# Mutating a minibinder against a DUF427 protein

Our target was the DUF427 domain-containing protein from Goekera deserti.

Target sequence: MTTARWNGTVIAESDDIVTVEGNAYFPRESVVGDVLRPSATTSHCPWKGEASYFSLEVDGKTNTDAVWTYDAPKDAAAEITGRLAFWKGVEVS

Starting binder: GNEFERILGENPEEKFMKIVKSAFIEFRRDKGLAEFKLDSEKNVEIFLNYFLEYLREDYGVKDEKVLEKFEKLFREKKEEIIKELKNQ

In silico complex, binder last:
Amino acid sequence: MTTARWNGTVIAESDDIVTVEGNAYFPRESVVGDVLRPSATTSHCPWKGEASYFSLEVDGKTNTDAVWTYDAPKDAAAEITGRLAFWKGVEVS
Amino acid sequence: GNEFERILGENPEEKFMKIVKSAFIEFRRDKGLAEFKLDSEKNVEIFLNYFLEYLREDYGVKDEKVLEKFEKLFREKKEEIIKELKNQ
């Protein structure tokens, strides 16, 4: 069981993790509670493609763009399609 | 047009800043540097070097003269870049 936690709160939990470049990619449905907020932020990786972002909101606190996803990755990254990865102080264990 | 103008297109200031923002997120996210800030000349140079490599890899820029144009534009807009990325 892999758990993502921010500010002491579990925000995602799953046994179904794909690890790419040291980042754990969670199924979208593994998110616990209504913590994701839309963001217009994108970035581009040469081999994975375009990342989209969500912010986290937990107990009235916001972690801007702390979650990324590749909804339409390049073929080499197909296994992480639609999965969520976390950074900016989100602890994965 | 040349490759510099092709990459930036019809809205070059907007496109340039979008490319810079993307490079900055990728730099911090993939290097585990979420706390990295453009708060010193050293850090600006570190990010600029990454930005030029990002252009090579993501945009396929092979011509060093085109990279020099992007570097000059980055330096011209340095204060705007620092301001824009402060809230990232």

Every structure and binding outcome here was predicted by computer, and none was measured in an experiment.

## Helix 2 and the target surface from S43 to W87

Once E26A was introduced into the binder, its predicted interaction with the target weakened. The glutamate, on helix 2, had hydrogen-bonded to target S43 and rested against S43, H44 and C45. With alanine, the binder could not be placed reliably, perhaps because a lone methyl group covered too little of that strand.

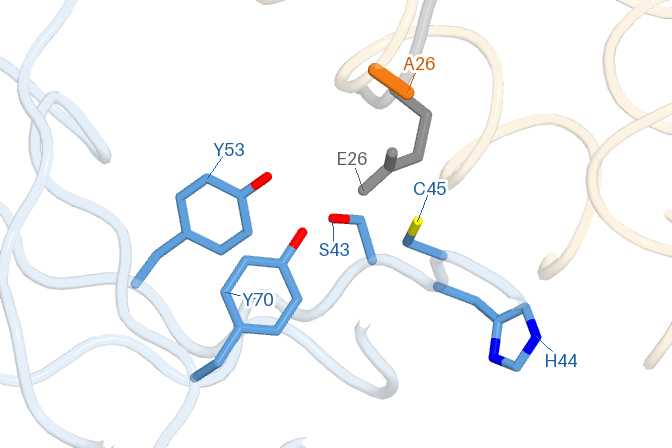
E26A is shown near target S43, H44 and C45, with the old side chain in gray, the new one in orange and target residues in blue. These views use one predicted model apiece and draw its polar contacts as dashes; the discussion ignores those that don't recur across predictions.

Under R28D/E57D, computed affinity fell far below that of the starting binder. R28 on helix 2 had lain against target W87, while E57 on helix 3 only grazed target P46, and the variant gave no trustworthy complex. Aspartate is a poor substitute for arginine beside an aromatic ring, which made R28D the likelier cause, although the two mutations were not separated.

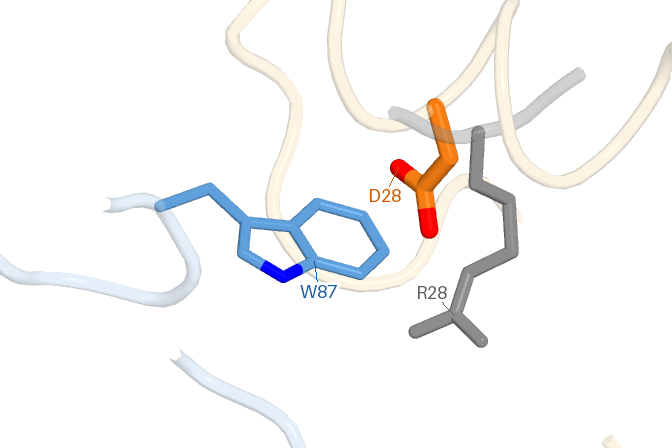
R28D is shown beside target W87.

Against the target, the R28I/R29W form was predicted to perform far worse than the starting binder. R29, also on helix 2, had hydrogen-bonded to target Y53 and Y70 and leaned on W68 and W87. Tryptophan removed a positive charge near target K48, but probably could not reproduce those bonds. With R28 replaced as well, no dependable arrangement emerged.

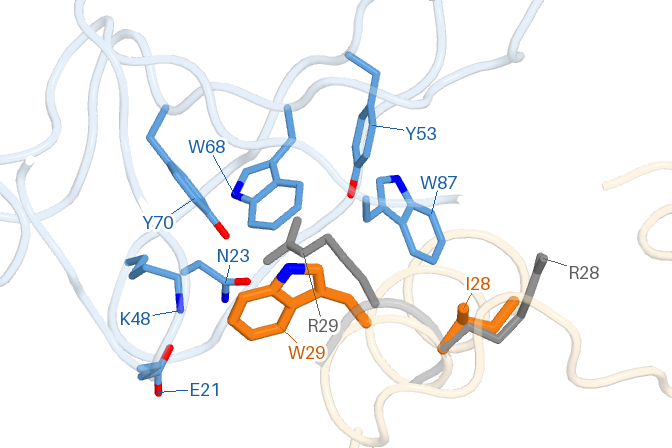
R28I/R29W is laid onto the earlier design's pose, among target residues including K48, Y53, W68, Y70 and W87.

In our computational screen, I25R/E26P was predicted to weaken binding greatly. Binder I25 had sat against target S43 and Y53, next to the contacts made by E26, and the variant's position was uncertain. Either mutation could have been responsible, since arginine put a charge where a nonpolar side chain had fitted and proline tends to break helices.

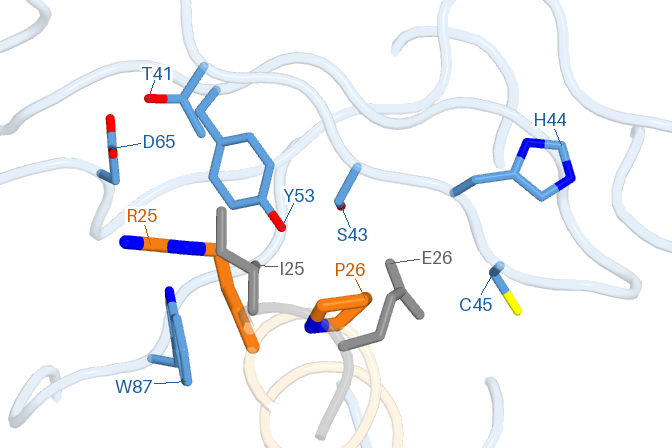
I25R/E26P is shown with target residues including S43, H44, C45 and Y53.

After E26I, the binder showed a predicted gain in affinity over the start, and this became the best design so far. Isoleucine gave up the hydrogen bond to target S43 but stayed against C45. Elsewhere, binder S22 settled against target H44, binder D30 gained a hydrogen bond to target N23 while nearing the like charge of E21, and binder D58 lost its hydrogen bond to target H44. Given the alanine result, a reasonable reading was that position 26 needed enough bulk more than it needed a polar group.

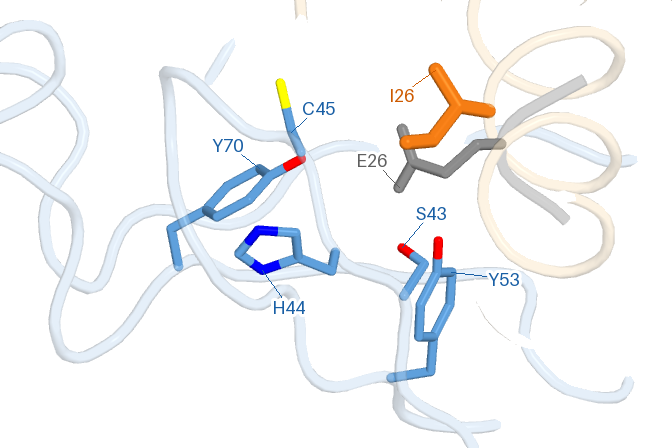
E26I is shown with target S43, H44, C45, Y53 and Y70.

Next to the E26I design, the S22N/D30L variant was modelled to bind far worse. On helix 2, S22 had touched target S43 and H44 and hydrogen-bonded to the H44 backbone, while D30 had bonded to target N23. No reliable complex remained. Asparagine may have been too large for the serine's place, and a leucine side chain cannot hydrogen-bond, so both were suspects.

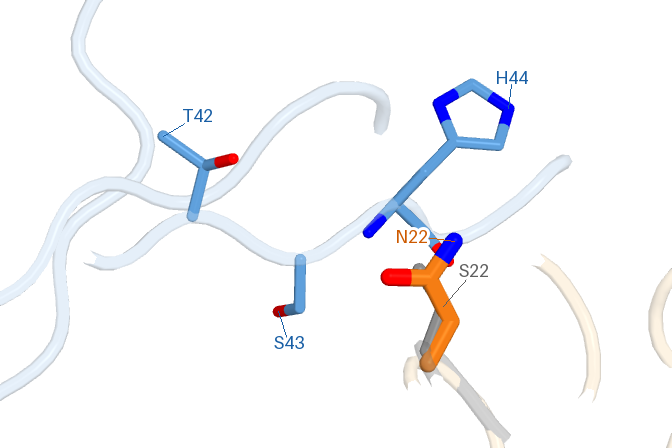
S22N is shown beside target T42, S43 and H44.

Once R28V was added to the E26I design, the predicted interaction weakened. Valine still touched target W87, as arginine had, so contact alone did not explain the drop. Arginine can lay a long side chain and a positive charge over a tryptophan ring, and valine presumably offered less.

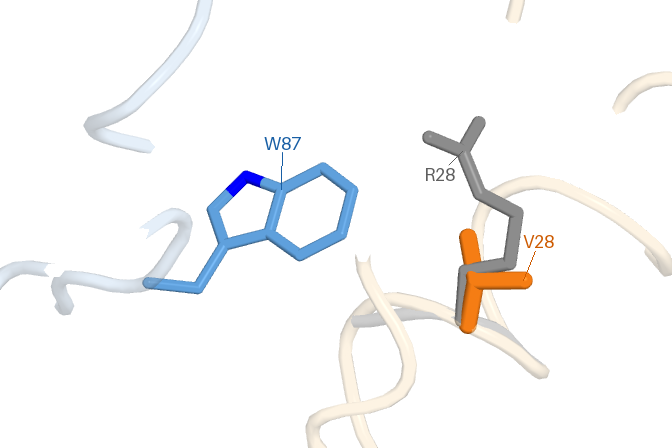
R28V is shown next to target W87.

## The flanking helices and the contacts around target W87

Under I26V/Y59F, predicted affinity moved downward from the best design so far. The smaller valine left target C45 and only brushed S43 and H44. On helix 3, Y59 had rested on target P46, whereas phenylalanine found no lasting contact. Binder R29 and D58 gained hydrogen bonds to target S43 and H44, respectively, but binder D30 lost its bond to target N23. Poorer packing at either mutated position could have explained the result.

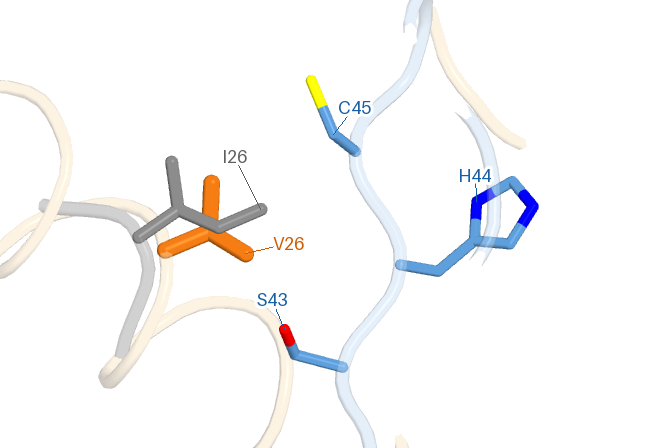
I26V is shown with target S43, H44 and C45.

Against the target, the S22N/R28H form was computed to perform far worse than the best design so far. It replaced both the serine that bonded to the backbone of target H44 and the arginine on target W87, and its placement became unreliable. S22N had now appeared in two large losses, though each time with a partner that could have caused the damage.

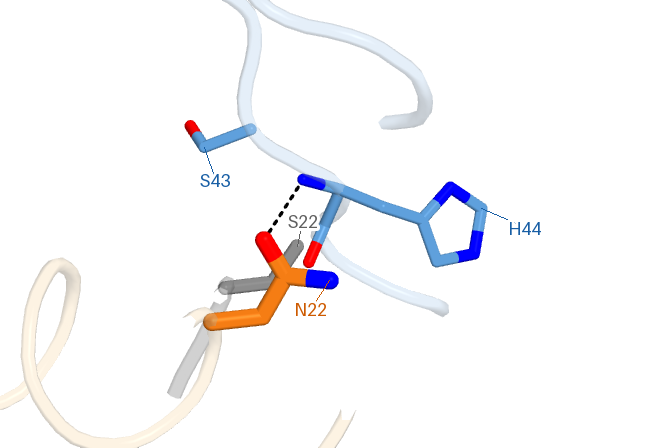
S22N is shown next to target S43 and H44.

In our screen, F4Y/G9A was predicted to strengthen binding, and both mutations were carried forward with E26I. These helix 1 positions made no consistent contact with the target before or after, and binder R29 even lost some packing against target Y53. The contacts therefore did not explain the gain. Alanine favors a helix more than glycine does and may have steadied the fold, but it was never tested alone.

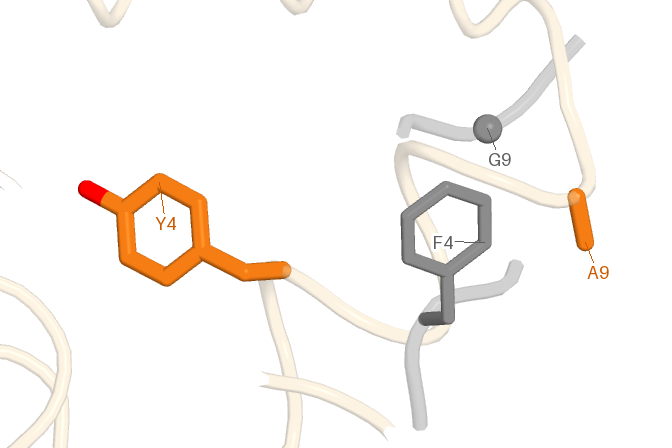
F4Y/G9A is shown with the old binder laid onto the new pose and no target residue close enough to draw.

After A34G/Y59L, the binder showed a large predicted loss in affinity relative to the best design so far. A34, in a loop, had nestled against target W87 and K88, whereas glycine merely skimmed W87. Binder R28 also came near the like charge of target K88. Leucine preserved the contact of position 59 with target P46, so suspicion fell on the lost methyl group and a looser loop, without clearing Y59L.

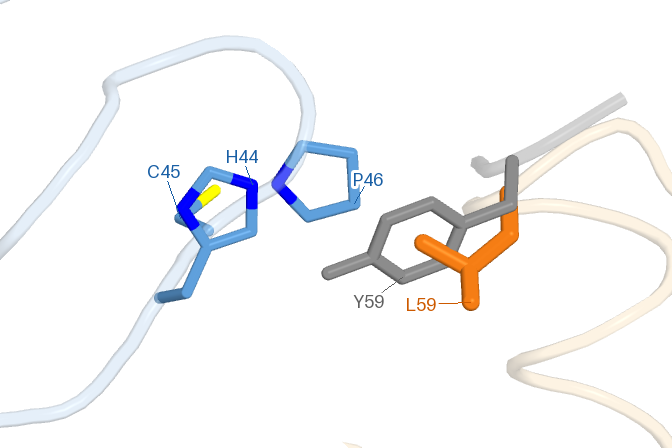
Y59L is shown with target H44, C45 and P46.

Next to the best design so far, the R29L/A34L variant was expected to bind far worse. Leucine at 29 could not supply arginine's hydrogen bonds to target Y53 and Y70, and leucine at 34 may have crowded target W87 and K88, where alanine had fitted. Both explanations remained inferences, because the modelled complex was too uncertain to inspect.

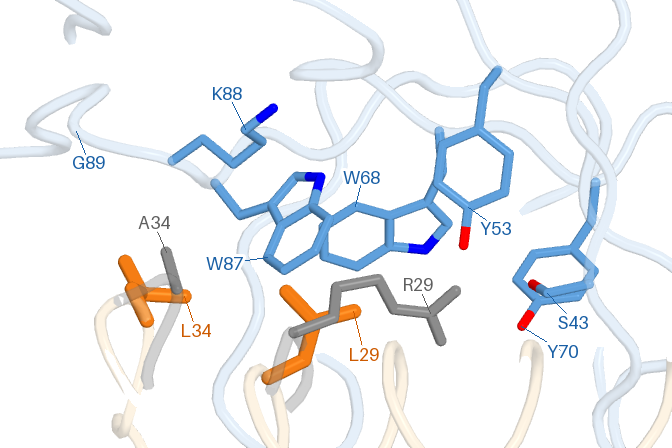
R29L/A34L is shown among target residues including Y53, W68, Y70, W87 and K88.

Once R28N was introduced, the modelled interaction weakened sharply. Asparagine kept the contact with target W87, and no other contact changed. This single mutation showed how sensitive position 28 was. A short, neutral, polar side chain apparently made a poor partner for the broad tryptophan ring.

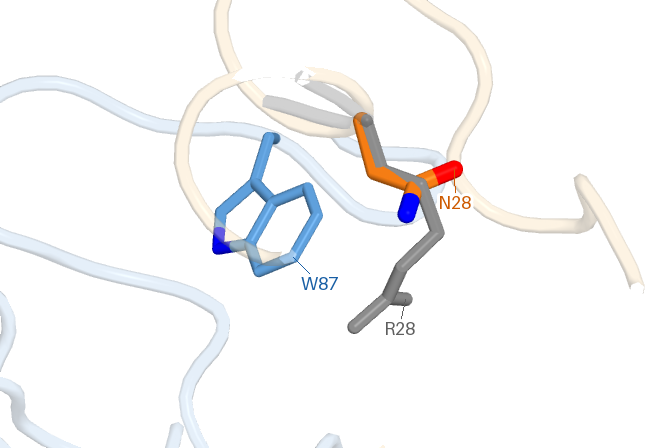
R28N is shown beside target W87.

Under R29V/A34P, computed affinity dropped steeply, and the binder found no convincing position on the target. Valine lacked the reach and the polar groups with which R29 had engaged target Y53, Y70, W68 and W87. Proline may also have distorted the loop where A34 had met target W87 and K88.

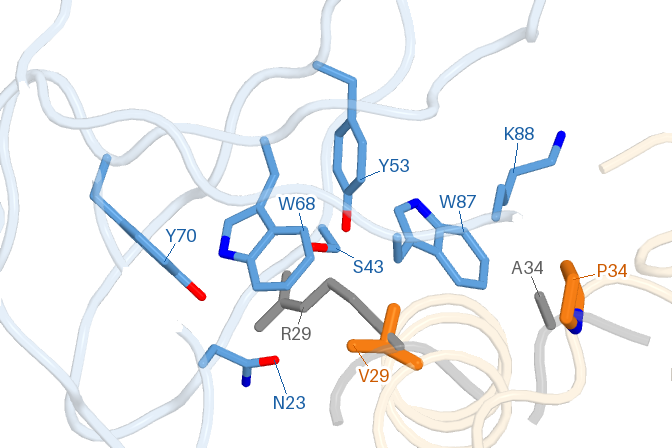
R29V/A34P is shown with target residues including Y53, W68, Y70, W87 and K88.

The R28V form, now built on F4Y/G9A/E26I, was predicted to perform worse than the best design so far. Valine again kept contact with target W87. Binder Y4 reached target P46 and hydrogen-bonded to K74, and binder R29 regained its packing against target Y53. Those additions evidently did not make up for the arginine.

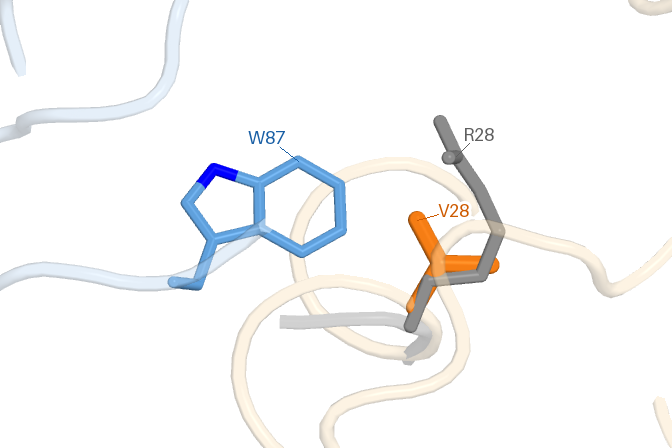
R28V is shown with target W87.

## The edges of the interface

In our computational screen, F24Y/Y54M was predicted to strengthen binding, and the pair was kept. Position 24 on helix 2 had no regular contact with the target in either form. Y54 on helix 3 had hydrogen-bonded to the backbone of target H44 and touched P46, and methionine did neither. Meanwhile, binder I26 gained packing against target S43, binder R29 against target Y53, and binder D58 against target W47. The helices may have settled into a better fit, though neither mutation could be credited alone.

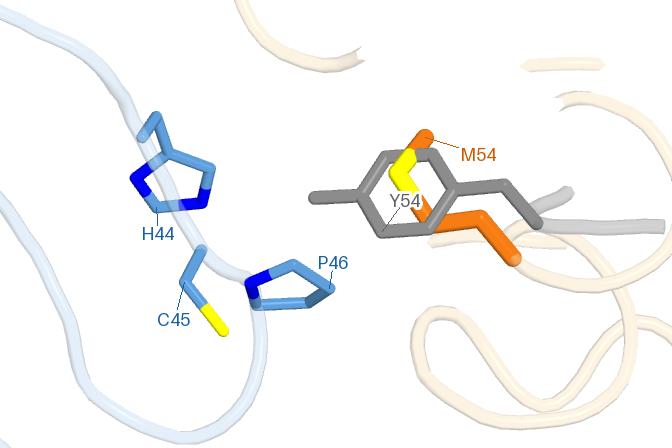
Y54M is shown with target H44, C45 and P46.

After K15E/I19V, the binder showed a predicted gain in affinity over the best design so far, and these mutations were kept too. Neither helix 2 position held a steady contact with the target, before or after. Binder Y4 gained packing against target H44, while binder D58 lost its contact with target W47. These shifts did not clearly explain the gain, which may have been an indirect effect of charge or internal packing.

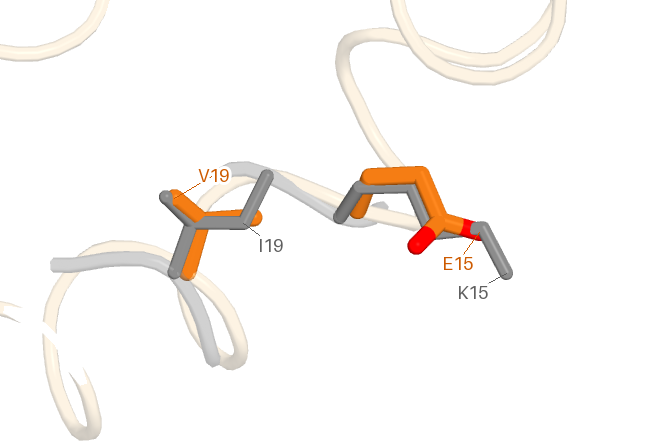
K15E/I19V is shown with no target residue near enough to draw.

## The interface as a whole

That last design was the best overall. It carried F4Y/G9A/K15E/I19V/F24Y/E26I/Y54M and was predicted to bind far better than the start, with a confidently modelled interface.

Final binder: GNEYERILAENPEEEFMKVVKSAYIIFRRDKGLAEFKLDSEKNVEIFLNYFLEMLREDYGVKDEKVLEKFEKLFREKKEEIIKELKNQ

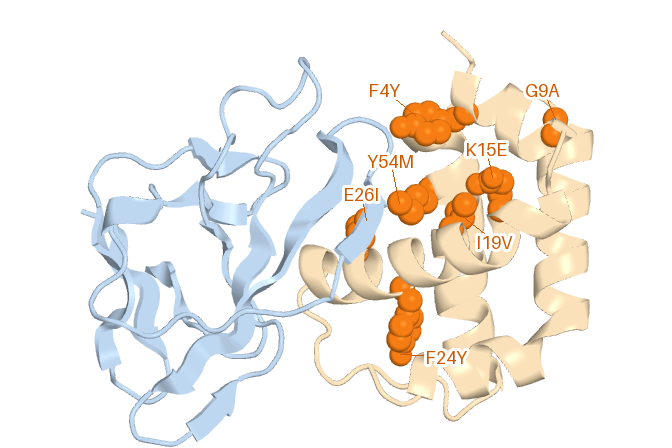
The whole final complex is shown with the target in pale blue, the binder in pale orange and the side chains that differ from the start as orange spheres.

So what did this target want from a binder? The predictions favored an interface carried by helix 2, with arginines facing the target's aromatic residues. The evidence was clearest for binder R28 against target W87, where valine and asparagine each kept the contact and still fared worse. Binder R29 hydrogen-bonded to target Y53 and Y70 and lay against Y53, W68 and W87. Every design that replaced it fared far worse, although each carried another mutation too.

At binder position 26, the predictions favored a substantial nonpolar side chain against target S43 and C45, with isoleucine ahead of glutamate and glutamate ahead of alanine. On the weaker evidence of paired mutations, they also favored keeping the small, polar S22 at the backbone of target H44, the nonpolar I25 against target Y53 and W87, D30 bonded to target N23, and the compact A34 beside target W87 and K88. Binder Y4, D58 and Y59 completed the interface around target P46, with Y4 also hydrogen-bonding to target H44 and K74.

The predictions argued against replacing either arginine or shrinking position 26 and, more tentatively, against asparagine at 22, proline within helix 2, and glycine, leucine or proline at 34. Apart from E26I, the predicted gains came from mutations at or beyond the edge of the interface, with the central side chains left in place.